Variants of a 90-residue minibinder against a restriction enzyme R protein N-terminal domain

The target was the type I restriction enzyme R protein N-terminal domain-containing protein; the sequence used may be one domain of it. The binder was a minibinder of 90 residues. Every structure and every ranking described here was computed, and no experiment stands behind any of them.

Target sequence: MQDLNFPAYDFRLKNSENKVWIFDEIRKKFVVLQPEEWVRQHAIKFLIHEKKYPKSHINVEKQLKVNKVVKRYDIVVFDVDGGIRVLVECKAPNIKINQKTFDQIAQYNMRLGAEYLMVTNGLDHYFCKMDYSEEKYHFLEQVPDFSR

Starting binder sequence: MEVWTIRMSNGSKNGRIQNLALYAIFEAQELIERREKNGDDDDDDDSDLIAALRRLVDELLEVLSSNRGSDDELFRLIRQLSDLVERMRR

In silico complex, binder last:
Amino acid sequence: MQDLNFPAYDFRLKNSENKVWIFDEIRKKFVVLQPEEWVRQHAIKFLIHEKKYPKSHINVEKQLKVNKVVKRYDIVVFDVDGGIRVLVECKAPNIKINQKTFDQIAQYNMRLGAEYLMVTNGLDHYFCKMDYSEEKYHFLEQVPDFSR
Amino acid sequence: MEVWTIRMSNGSKNGRIQNLALYAIFEAQELIERREKNGDDDDDDDSDLIAALRRLVDELLEVLSSNRGSDDELFRLIRQLSDLVERMRR
């Protein structure tokens, strides 16, 4: 099993009810620790500490309504004006991210209007900027820092 | 219930040992969950083995959080946990 490709962070863990739990500082509760959750918690720390996103703008496993269908999204970051700045999709480390998967996530994001998309399995990180005028996206080397 | 703070040192030698520990914990957790869903309540040996898994997970988390355990202690606990998981999968 490979190390995650993220900086070092502190995590709060507990063993309870025959499960290992990890503290989610956004939702302010312990959630069951599984490989995908491990990636999600790292992505949350990354946004806060590396990209300087305020916690109050970050939402985890948020339900949003798209065309009368309610869907749950891994991480949604809102801008100061209430628009979606970044959408983050997390996968367990053993799940490969291929072009088909990325295209599906990007197409889905066009319906939400997010400015940036991040997809990660904790080992590989992909970033893009959405271009709604031309209905396409452009890969980036990194998602930008939070701006006011 | 005890809460441990774990500092992950990804991309270093210490981070490799920490990740080995964490993935051993993931395997143990998966096994416990599967056995509780499909387990035979009449099997006392299985109940004892599950208790041993939980004890090893607790021990491993404590050593990880203390950051004072030796690499030898971490490898010993990882080996014990992994051996028990393999034994229960037979």
């Amino acid at each position: 099993m490979q190390d995650l490709n993220f900086p070092a962070y502190d995590f709060r863990l507990k063993n309870s009810e025959n499960k290992v739990w990890i503290f989610d500082e956004i939702r302010k509760k312990f959630v069951v620790l599984q490989p995908e959750e491990w990636v999600r918690q790292h992505a949350i720390k990354f946004l806060i500490h590396e990209k300087k996103y305020p916690k109050s703008h970050i939402n985890v496993e948020k339900q949003l309504k798209v065309n009368k269908v309610v869907k749950r999204y891994d991480i949604v970051v809102f801008d100061v004006d209430g628009g979606i700045r970044v959408l983050v999709e997390c996968k367990a480390p053993n799940i490969k991210i291929n072009q088909k998967t990325f295209d599906q996530i990007a197409q889905y994001n066009m319906r939400l209007g997010a400015e940036y998309l991040m997809v990660t399995n904790g080992l590989d990180h992909y970033f893009c900027k959405m271009d709604y005028s031309e209905e396409k996206y452009h890969f980036l080397e990194q998602v930008p820092d939070f701006s006011r | 219930m005890e809460v441990w703070t774990i500092r992950m040192s990804n991309g270093s030698k210490n981070g490799r040992i920490q990740n080995l520990a964490l993935y051993a914990i993931f395997e143990a957790q998966e096994l416990i969950e599967r056995r509780e869903k499909n387990g035979d309540d009449d099997d006392d040996d299985d109940s004892d083995l599950i208790a041993a898994l939980r004890r090893l997970v607790d021990e491993l988390l404590e050593v990880l959080s203390s950051n004072r355990g030796s690499d030898d202690e971490l490898f010993r606990l990882i080996r014990q946990l992994s051996d028990l998981v393999e034994r229960m999968r037979r």

In the starting design, a short binder strand lay along a target strand. Trp4, Ile6 and Met8 of the binder made backbone hydrogen bonds with the target's Leu13, Phe11 and Tyr9 respectively. Between them, Thr5 packed on the target's Asp10, and Arg7 formed a salt bridge with that same aspartate. After the strand came a loop, where the binder's Asn10 and Gly11 met the target's Phe6 and Asp3. The first binder helix then crossed the target's Trp38 and Val20, with Phe26 packed among Leu33, Gln34, Pro35 and Trp38. The second helix added Leu61 against Leu13 and Asp58 against Asn15. Below, "the parent" is the best design so far, and each variant is compared with it.

1. The first variant had phenylalanine in place of Trp4, on the binder's strand, and its predicted affinity was about unchanged, so the parent stayed. Trp4 had packed on the target's Lys14 and Asn15 as well as pairing with Leu13. Phe4 kept only the backbone pairing. A few contacts further away, at Asp3 and Asn18, also went. The indole's extra surface probably counted for little at this edge.

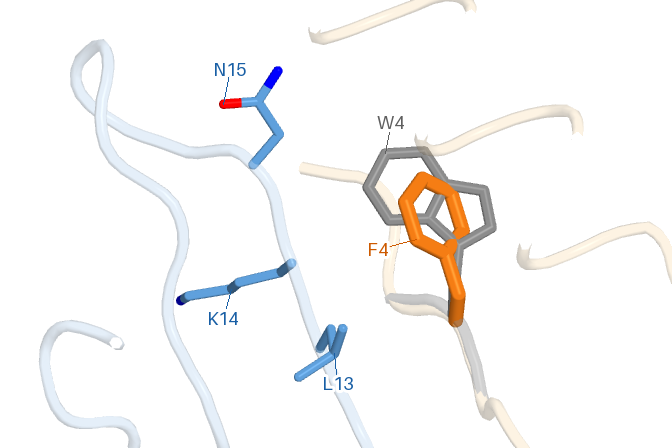
Phenylalanine in place of Trp4, with the old side chain in gray, the new one in orange and the target's Leu13, Lys14 and Asn15 in blue. Throughout, dashed lines are the polar contacts of just the one model drawn; the description keeps to bonds found in a majority of the models.

2. Leucine in place of Glu2 was predicted to be neutral, and the parent was kept. This residue sits in the loop before the strand, near the target's Leu13, Lys14 and Asn15 but hardly touching them. The leucine sat just as loosely. Swapping a charged side chain for a greasy one probably mattered little because neither engaged the target.

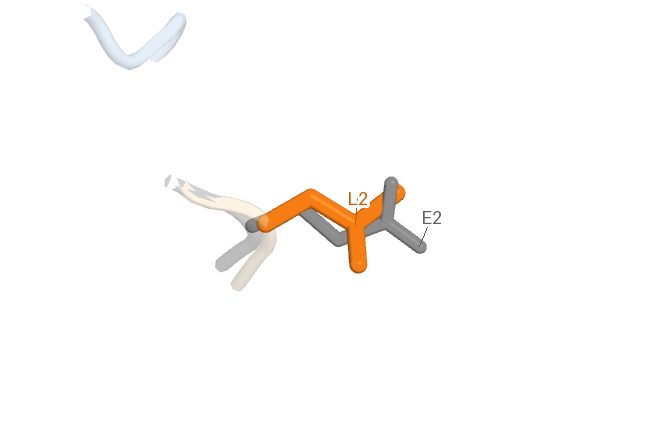
Leucine in place of Glu2, where no target residue is close enough to be drawn.

3. Leucine in place of Met8 ranked worse, and the parent stayed. Met8 ended the paired strand, sharing backbone hydrogen bonds with the target's Tyr9 while its side chain packed on Phe11 and Trp38. The variant's predicted complex was too uncertain to read contacts from, so the loss could not be traced to any one of them. Both side chains are hydrophobic, so greasiness alone does not account for it.

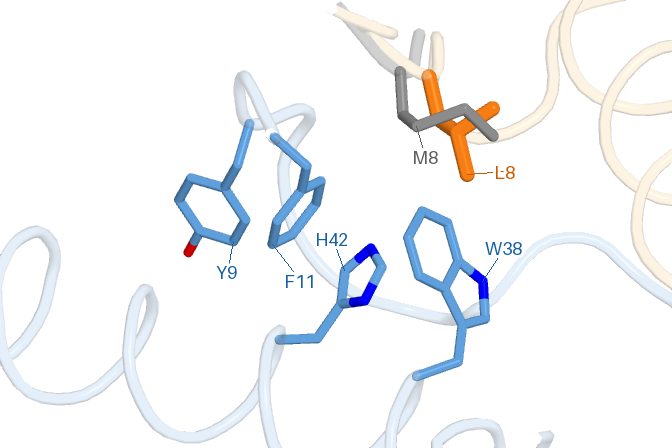
Leucine in place of Met8, shown with the target's Tyr9, Phe11, Trp38 and His42.

4. Isoleucine in place of Leu22, on the first helix, ranked far better and became the new parent. Leu22 had packed on the target's Trp38, and Ile22 did the same. The listed contacts therefore do not explain so large a gain. The two side chains have the same number of carbons and differ only in where they branch, so shape may be what mattered against the flat indole.

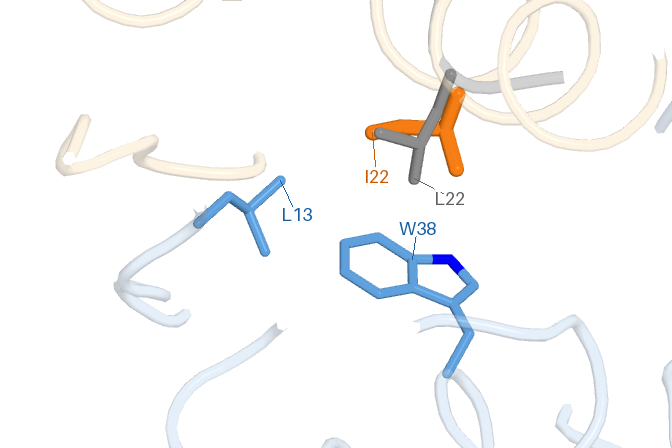
Isoleucine in place of Leu22, shown with the target's Leu13 and Trp38.

5. With leucine in place of Val3, predicted affinity was lower, and the parent carrying Ile22 was retained. Val3 lies just ahead of the strand and packed on the target's Arg12, Lys14 and Phe30. Leu3 held on to Arg12 and Phe30 but lost Lys14. Elsewhere, Arg16 gave up a backbone hydrogen bond to Asp3, and Asp58 no longer packed on Asn15. The longer side chain may simply have fitted this spot less well.

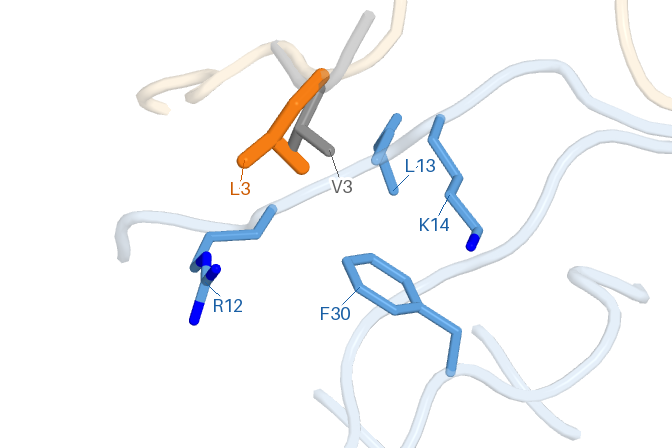
Leucine in place of Val3, shown with the target's Arg12, Leu13, Lys14 and Phe30.

6. Valine in place of Ile22 returned to the helix position facing the target's Trp38, and it ranked worse than the parent, which kept its isoleucine. Val22 still packed on Trp38, and Leu20 even picked up a contact with Met1. Valine branches like isoleucine but is one carbon smaller, so it probably covered less of the tryptophan.

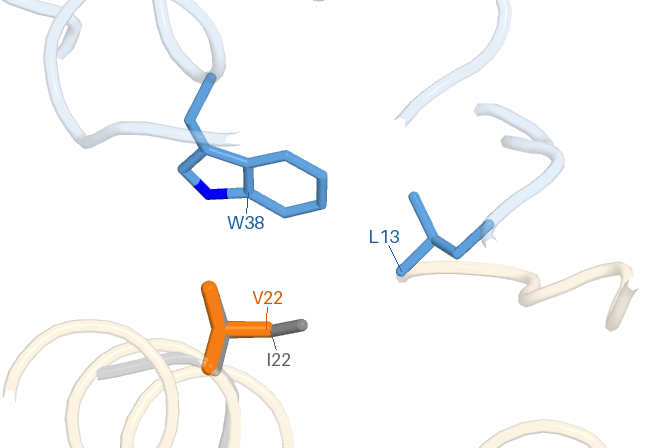
Valine in place of Ile22, shown with the target's Leu13 and Trp38.

7. Alanine in place of Asn10 was predicted to be deleterious, and the parent stood. In the loop after the strand, the Asn10 side chain had hydrogen-bonded to the backbone of the target's Phe6 and Pro7. Ala10 packed on Ala8 instead. Contacts by Arg16, Ile32 and Glu36 were lost as well. A methyl group cannot form hydrogen bonds, which is the likeliest reason for the drop.

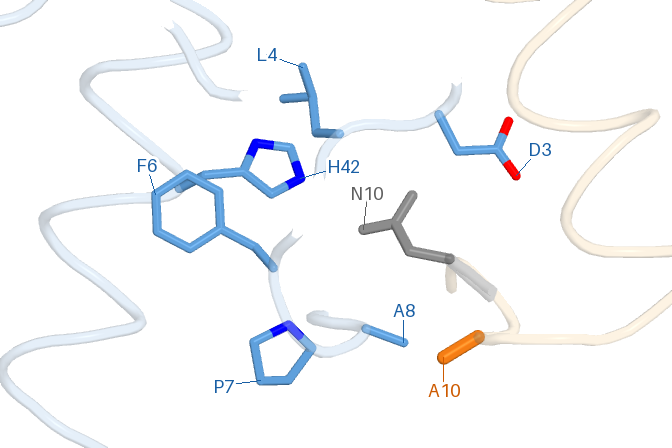
Alanine in place of Asn10, shown with the target's Asp3, Leu4, Phe6, Pro7, Ala8 and His42.

8. Leucine in place of Asp58, on the second helix, left the ranking about where it was, and the parent did not change. Asp58 had both packed on and hydrogen-bonded to the target's Asn15; Leu58 kept the packing and lost the hydrogen bond. Small gains by Trp4 and Leu61 came alongside losses by Val3, Gln29 and Ile32. The hydrogen bond was apparently either worth little or made up for elsewhere.

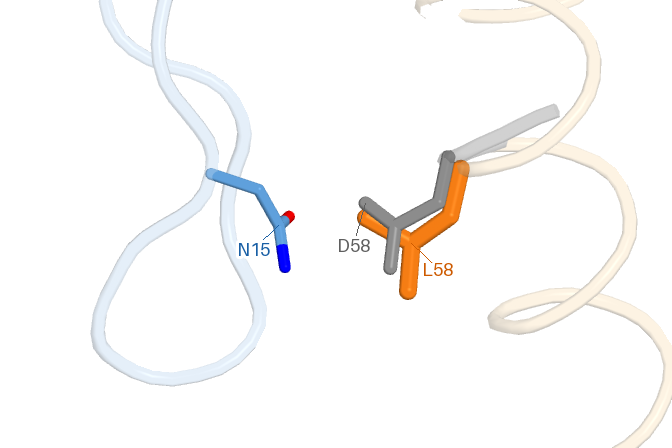
Leucine in place of Asp58, shown with the target's Asn15.

9. Aspartate in place of Glu2 gave no real change in predicted affinity, so the parent carried on. The shorter acid kept the negative charge and stayed as loosely placed near the target's Leu13, Lys14 and Asn15 as the glutamate had been. The one other difference was that Glu36 stopped packing on Asn18. A side chain with so little contact probably has little to lose by shortening.

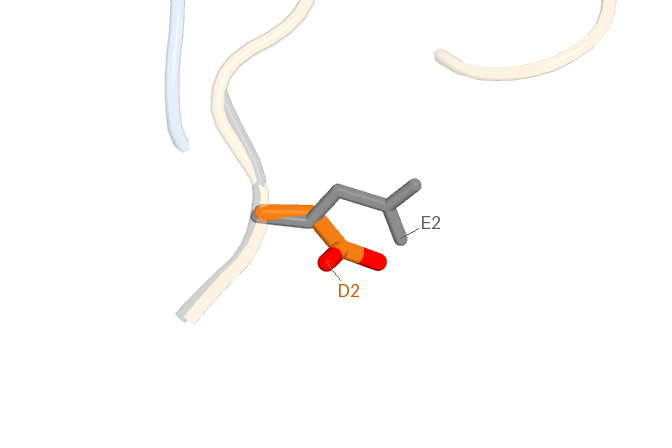
Aspartate in place of Glu2, where no target residue is close enough to be drawn.

10. Serine in place of Met8 ranked worse, and the parent kept its methionine. Ser8 preserved the backbone pairing with the target's Tyr9 and still touched Phe11 and Trp38. Its side chain even added hydrogen bonds, to the Tyr9 backbone and to His42. Those additions did not rescue it, probably because serine is too small and polar to fill the space between two aromatic residues as methionine did.

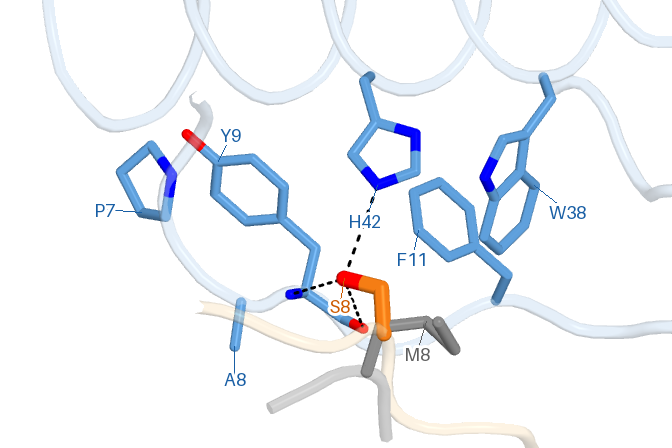
Serine in place of Met8, shown with the target's Pro7, Ala8, Tyr9, Phe11, Trp38 and His42.

11. Threonine in place of Leu61, on the second helix, lowered predicted affinity, and the parent remained. Leu61 had packed on the target's Leu13. Thr61 touched Leu13, Lys14 and Asn15, but the whole binder shifted, and Val3 lost its contacts with Lys14 and Phe30. More neighbours did not mean a better ranking here. A smaller, more polar side chain is probably a poorer partner for Leu13, though the shift blurs the comparison.

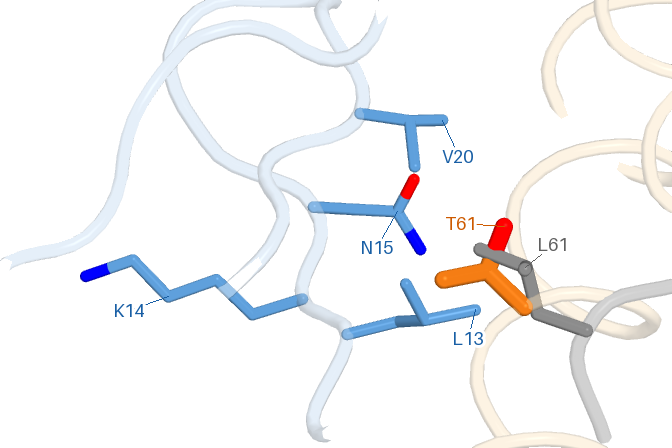
Threonine in place of Leu61, shown with the target's Leu13, Lys14, Asn15 and Val20.

12. Lysine in place of Gln29 ranked far worse, and the parent stayed. Gln29 sits on the first helix, where its side chain hydrogen-bonded to the backbone of the target's Val20 and Leu33 and packed on Lys19 and Val20. No dependable complex was predicted for the variant, so its new contacts are unknown. Placing a positive charge beside Lys19 would be expected to cause repulsion.

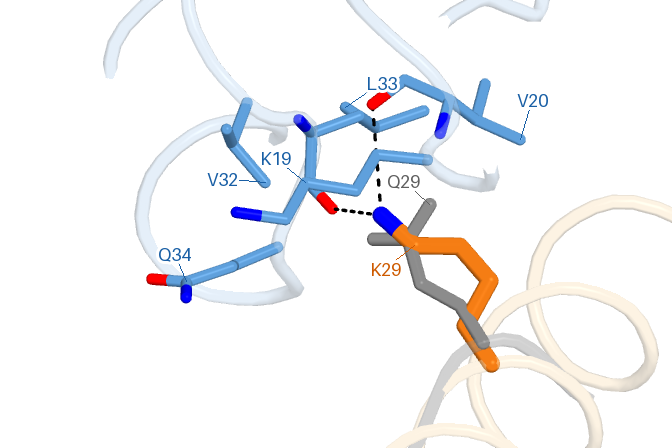
Lysine in place of Gln29, shown with the target's Lys19, Val20, Val32, Leu33 and Gln34.

13. Glutamate in place of Thr5 was predicted to be beneficial and became the new parent, joining Ile22. Thr5 had packed on the target's Asp10. Glu5 turned to Arg12 instead, packing on it and forming a salt bridge. Trp4 lost its contact with Lys14 in the process. Pairing opposite charges is the plausible source of the gain.

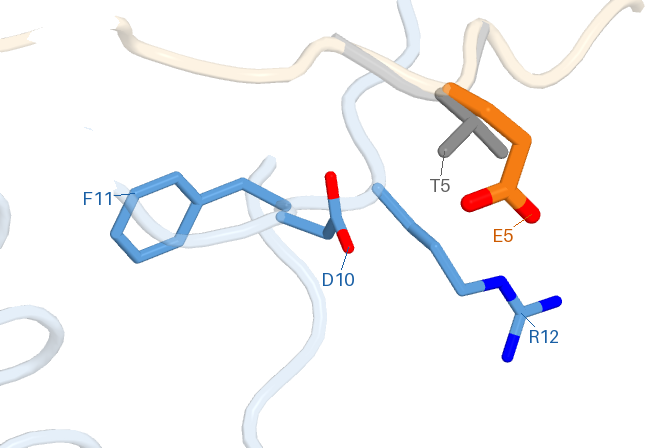
Glutamate in place of Thr5, shown with the target's Asp10, Phe11 and Arg12.

14. Asparagine in place of Gly11 ranked worse, leaving the parent as it was. Gly11, in the loop, had given a backbone hydrogen bond to the target's Asp3. Asn11 lost it and came only loosely near Leu4, Asn5 and Phe6. The added side chain may have taken up room that the backbone needed to approach Asp3.

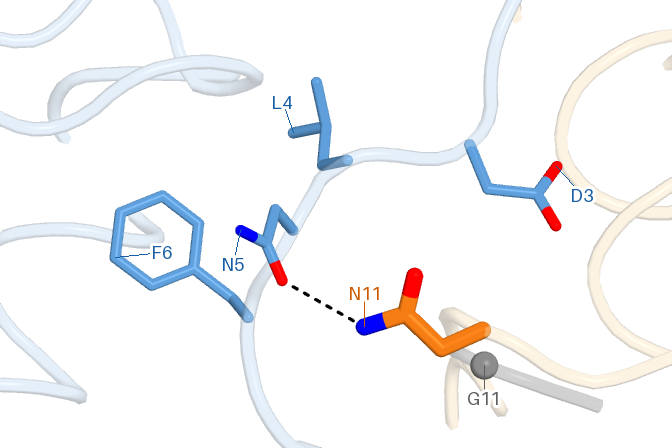
Asparagine in place of Gly11, shown with the target's Asp3, Leu4, Asn5 and Phe6.

15. Leucine in place of Met8 was tried again, now on the parent with Ile22 and Glu5, and it ranked far worse; the parent held. This time the contacts could be read. Residue 8 paired with the target's Phe11 instead of Tyr9 and packed on Phe11 and Leu13, leaving Trp38. Asn10 also lost hydrogen bonds to Pro7 and His42. The loss probably reflects this slipped pairing more than any change in hydrophobicity.

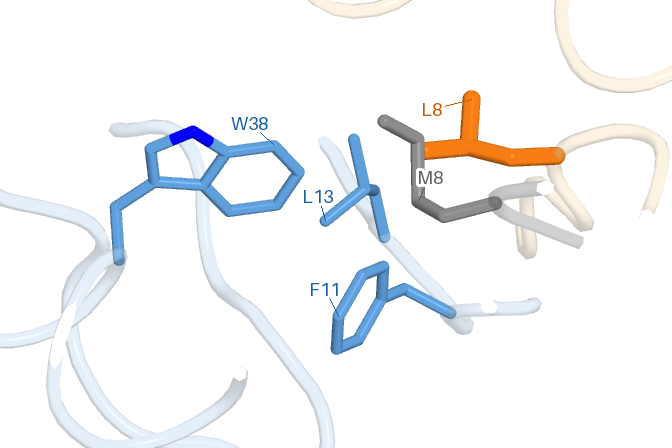
Leucine in place of Met8, with the old binder laid onto the new pose and the target's Phe11, Leu13 and Trp38 shown.

16. Asparagine in place of Gln29 gave higher predicted affinity and became the new parent. The shorter side chain kept every contact of the glutamine: packing on the target's Lys19 and Val20, and hydrogen bonds to the backbone of Val20 and Leu33. Ile32 and Glu33 newly packed on Lys19, while Glu36 lost a hydrogen bond to Asn18. The shorter amide may have let the helix settle closer to Lys19.

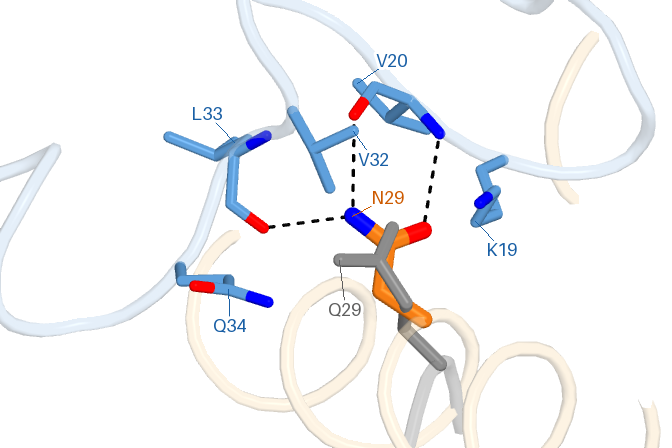
Asparagine in place of Gln29, shown with the target's Lys19, Val20, Val32, Leu33 and Gln34.

17. With methionine in place of Ile6, in the middle of the binder's strand, the ranking fell far below the parent's, and the parent stayed. Ile6 had paired with the target's Phe11 through its backbone and packed on Leu13. The variant gave no trustworthy complex, so the contacts cannot say what failed. Methionine is also hydrophobic but longer and unbranched, and may suit this paired strand less.

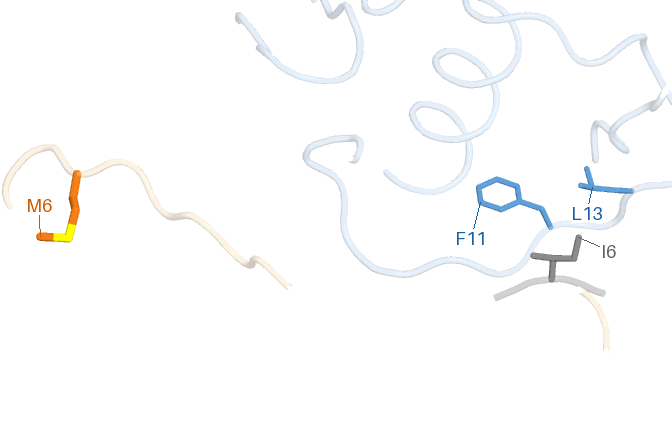
Methionine in place of Ile6, with the variant laid onto the earlier design's pose and the target's Phe11 and Leu13 shown.

18. Lysine in place of Arg16, at the start of the first helix, was predicted to be neutral, and the parent was not replaced. Arg16 only grazed the target's Asp3, and Lys16 did the same. Both carry a positive charge, so little changed in kind.

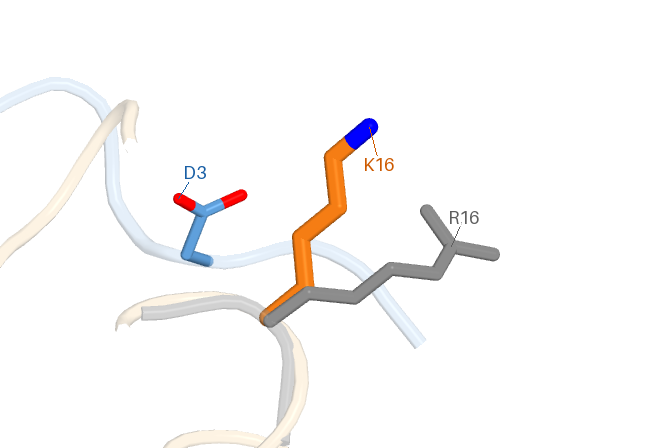
Lysine in place of Arg16, shown with the target's Asp3.

The best design overall was therefore the parent left by variant 16, with Glu5, Ile22 and Asn29. It ranked far better than the starting design.

Final binder sequence: MEVWEIRMSNGSKNGRIQNLAIYAIFEANELIERREKNGDDDDDDDSDLIAALRRLVDELLEVLSSNRGSDDELFRLIRQLSDLVERMRR

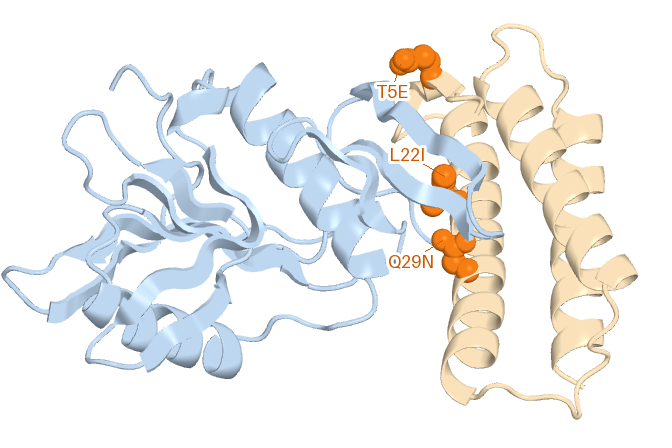
The whole final complex, with the target in pale blue, the binder in pale orange and the side chains that differ from the start as orange spheres.

The predictions favor a binder whose strand pairs with the target's Tyr9 to Leu13 stretch. Position 6 did best with isoleucine, and position 8 with methionine: leucine there ranked worse twice, and serine failed despite extra hydrogen bonds. At position 5, an acid that can reach the target's Arg12 was preferred to threonine. Ahead of the strand, valine at position 3 outranked leucine.

In the loop, position 10 wanted a side chain able to hydrogen-bond to the target's backbone, and position 11 favored glycine, whose backbone met Asp3. On the first helix, position 22 called for isoleucine against Trp38; leucine and valine both ranked lower, although all three touched it. Position 29 favored a short, uncharged amide, with asparagine ahead of glutamine and lysine far behind. On the second helix, leucine at position 61 was a better match for Leu13 than threonine.

Positions 2, 4, 16 and 58 tolerated the changes tried, so they look like places to adjust other properties. The things to avoid are a positive charge beside Lys19, small or polar replacements facing Phe11, Trp38 or Leu13, and swaps that look conservative within the paired strand. In the final model, Glu33 and Glu36 also formed salt bridges with Lys19, but neither position was varied, so their worth remains open.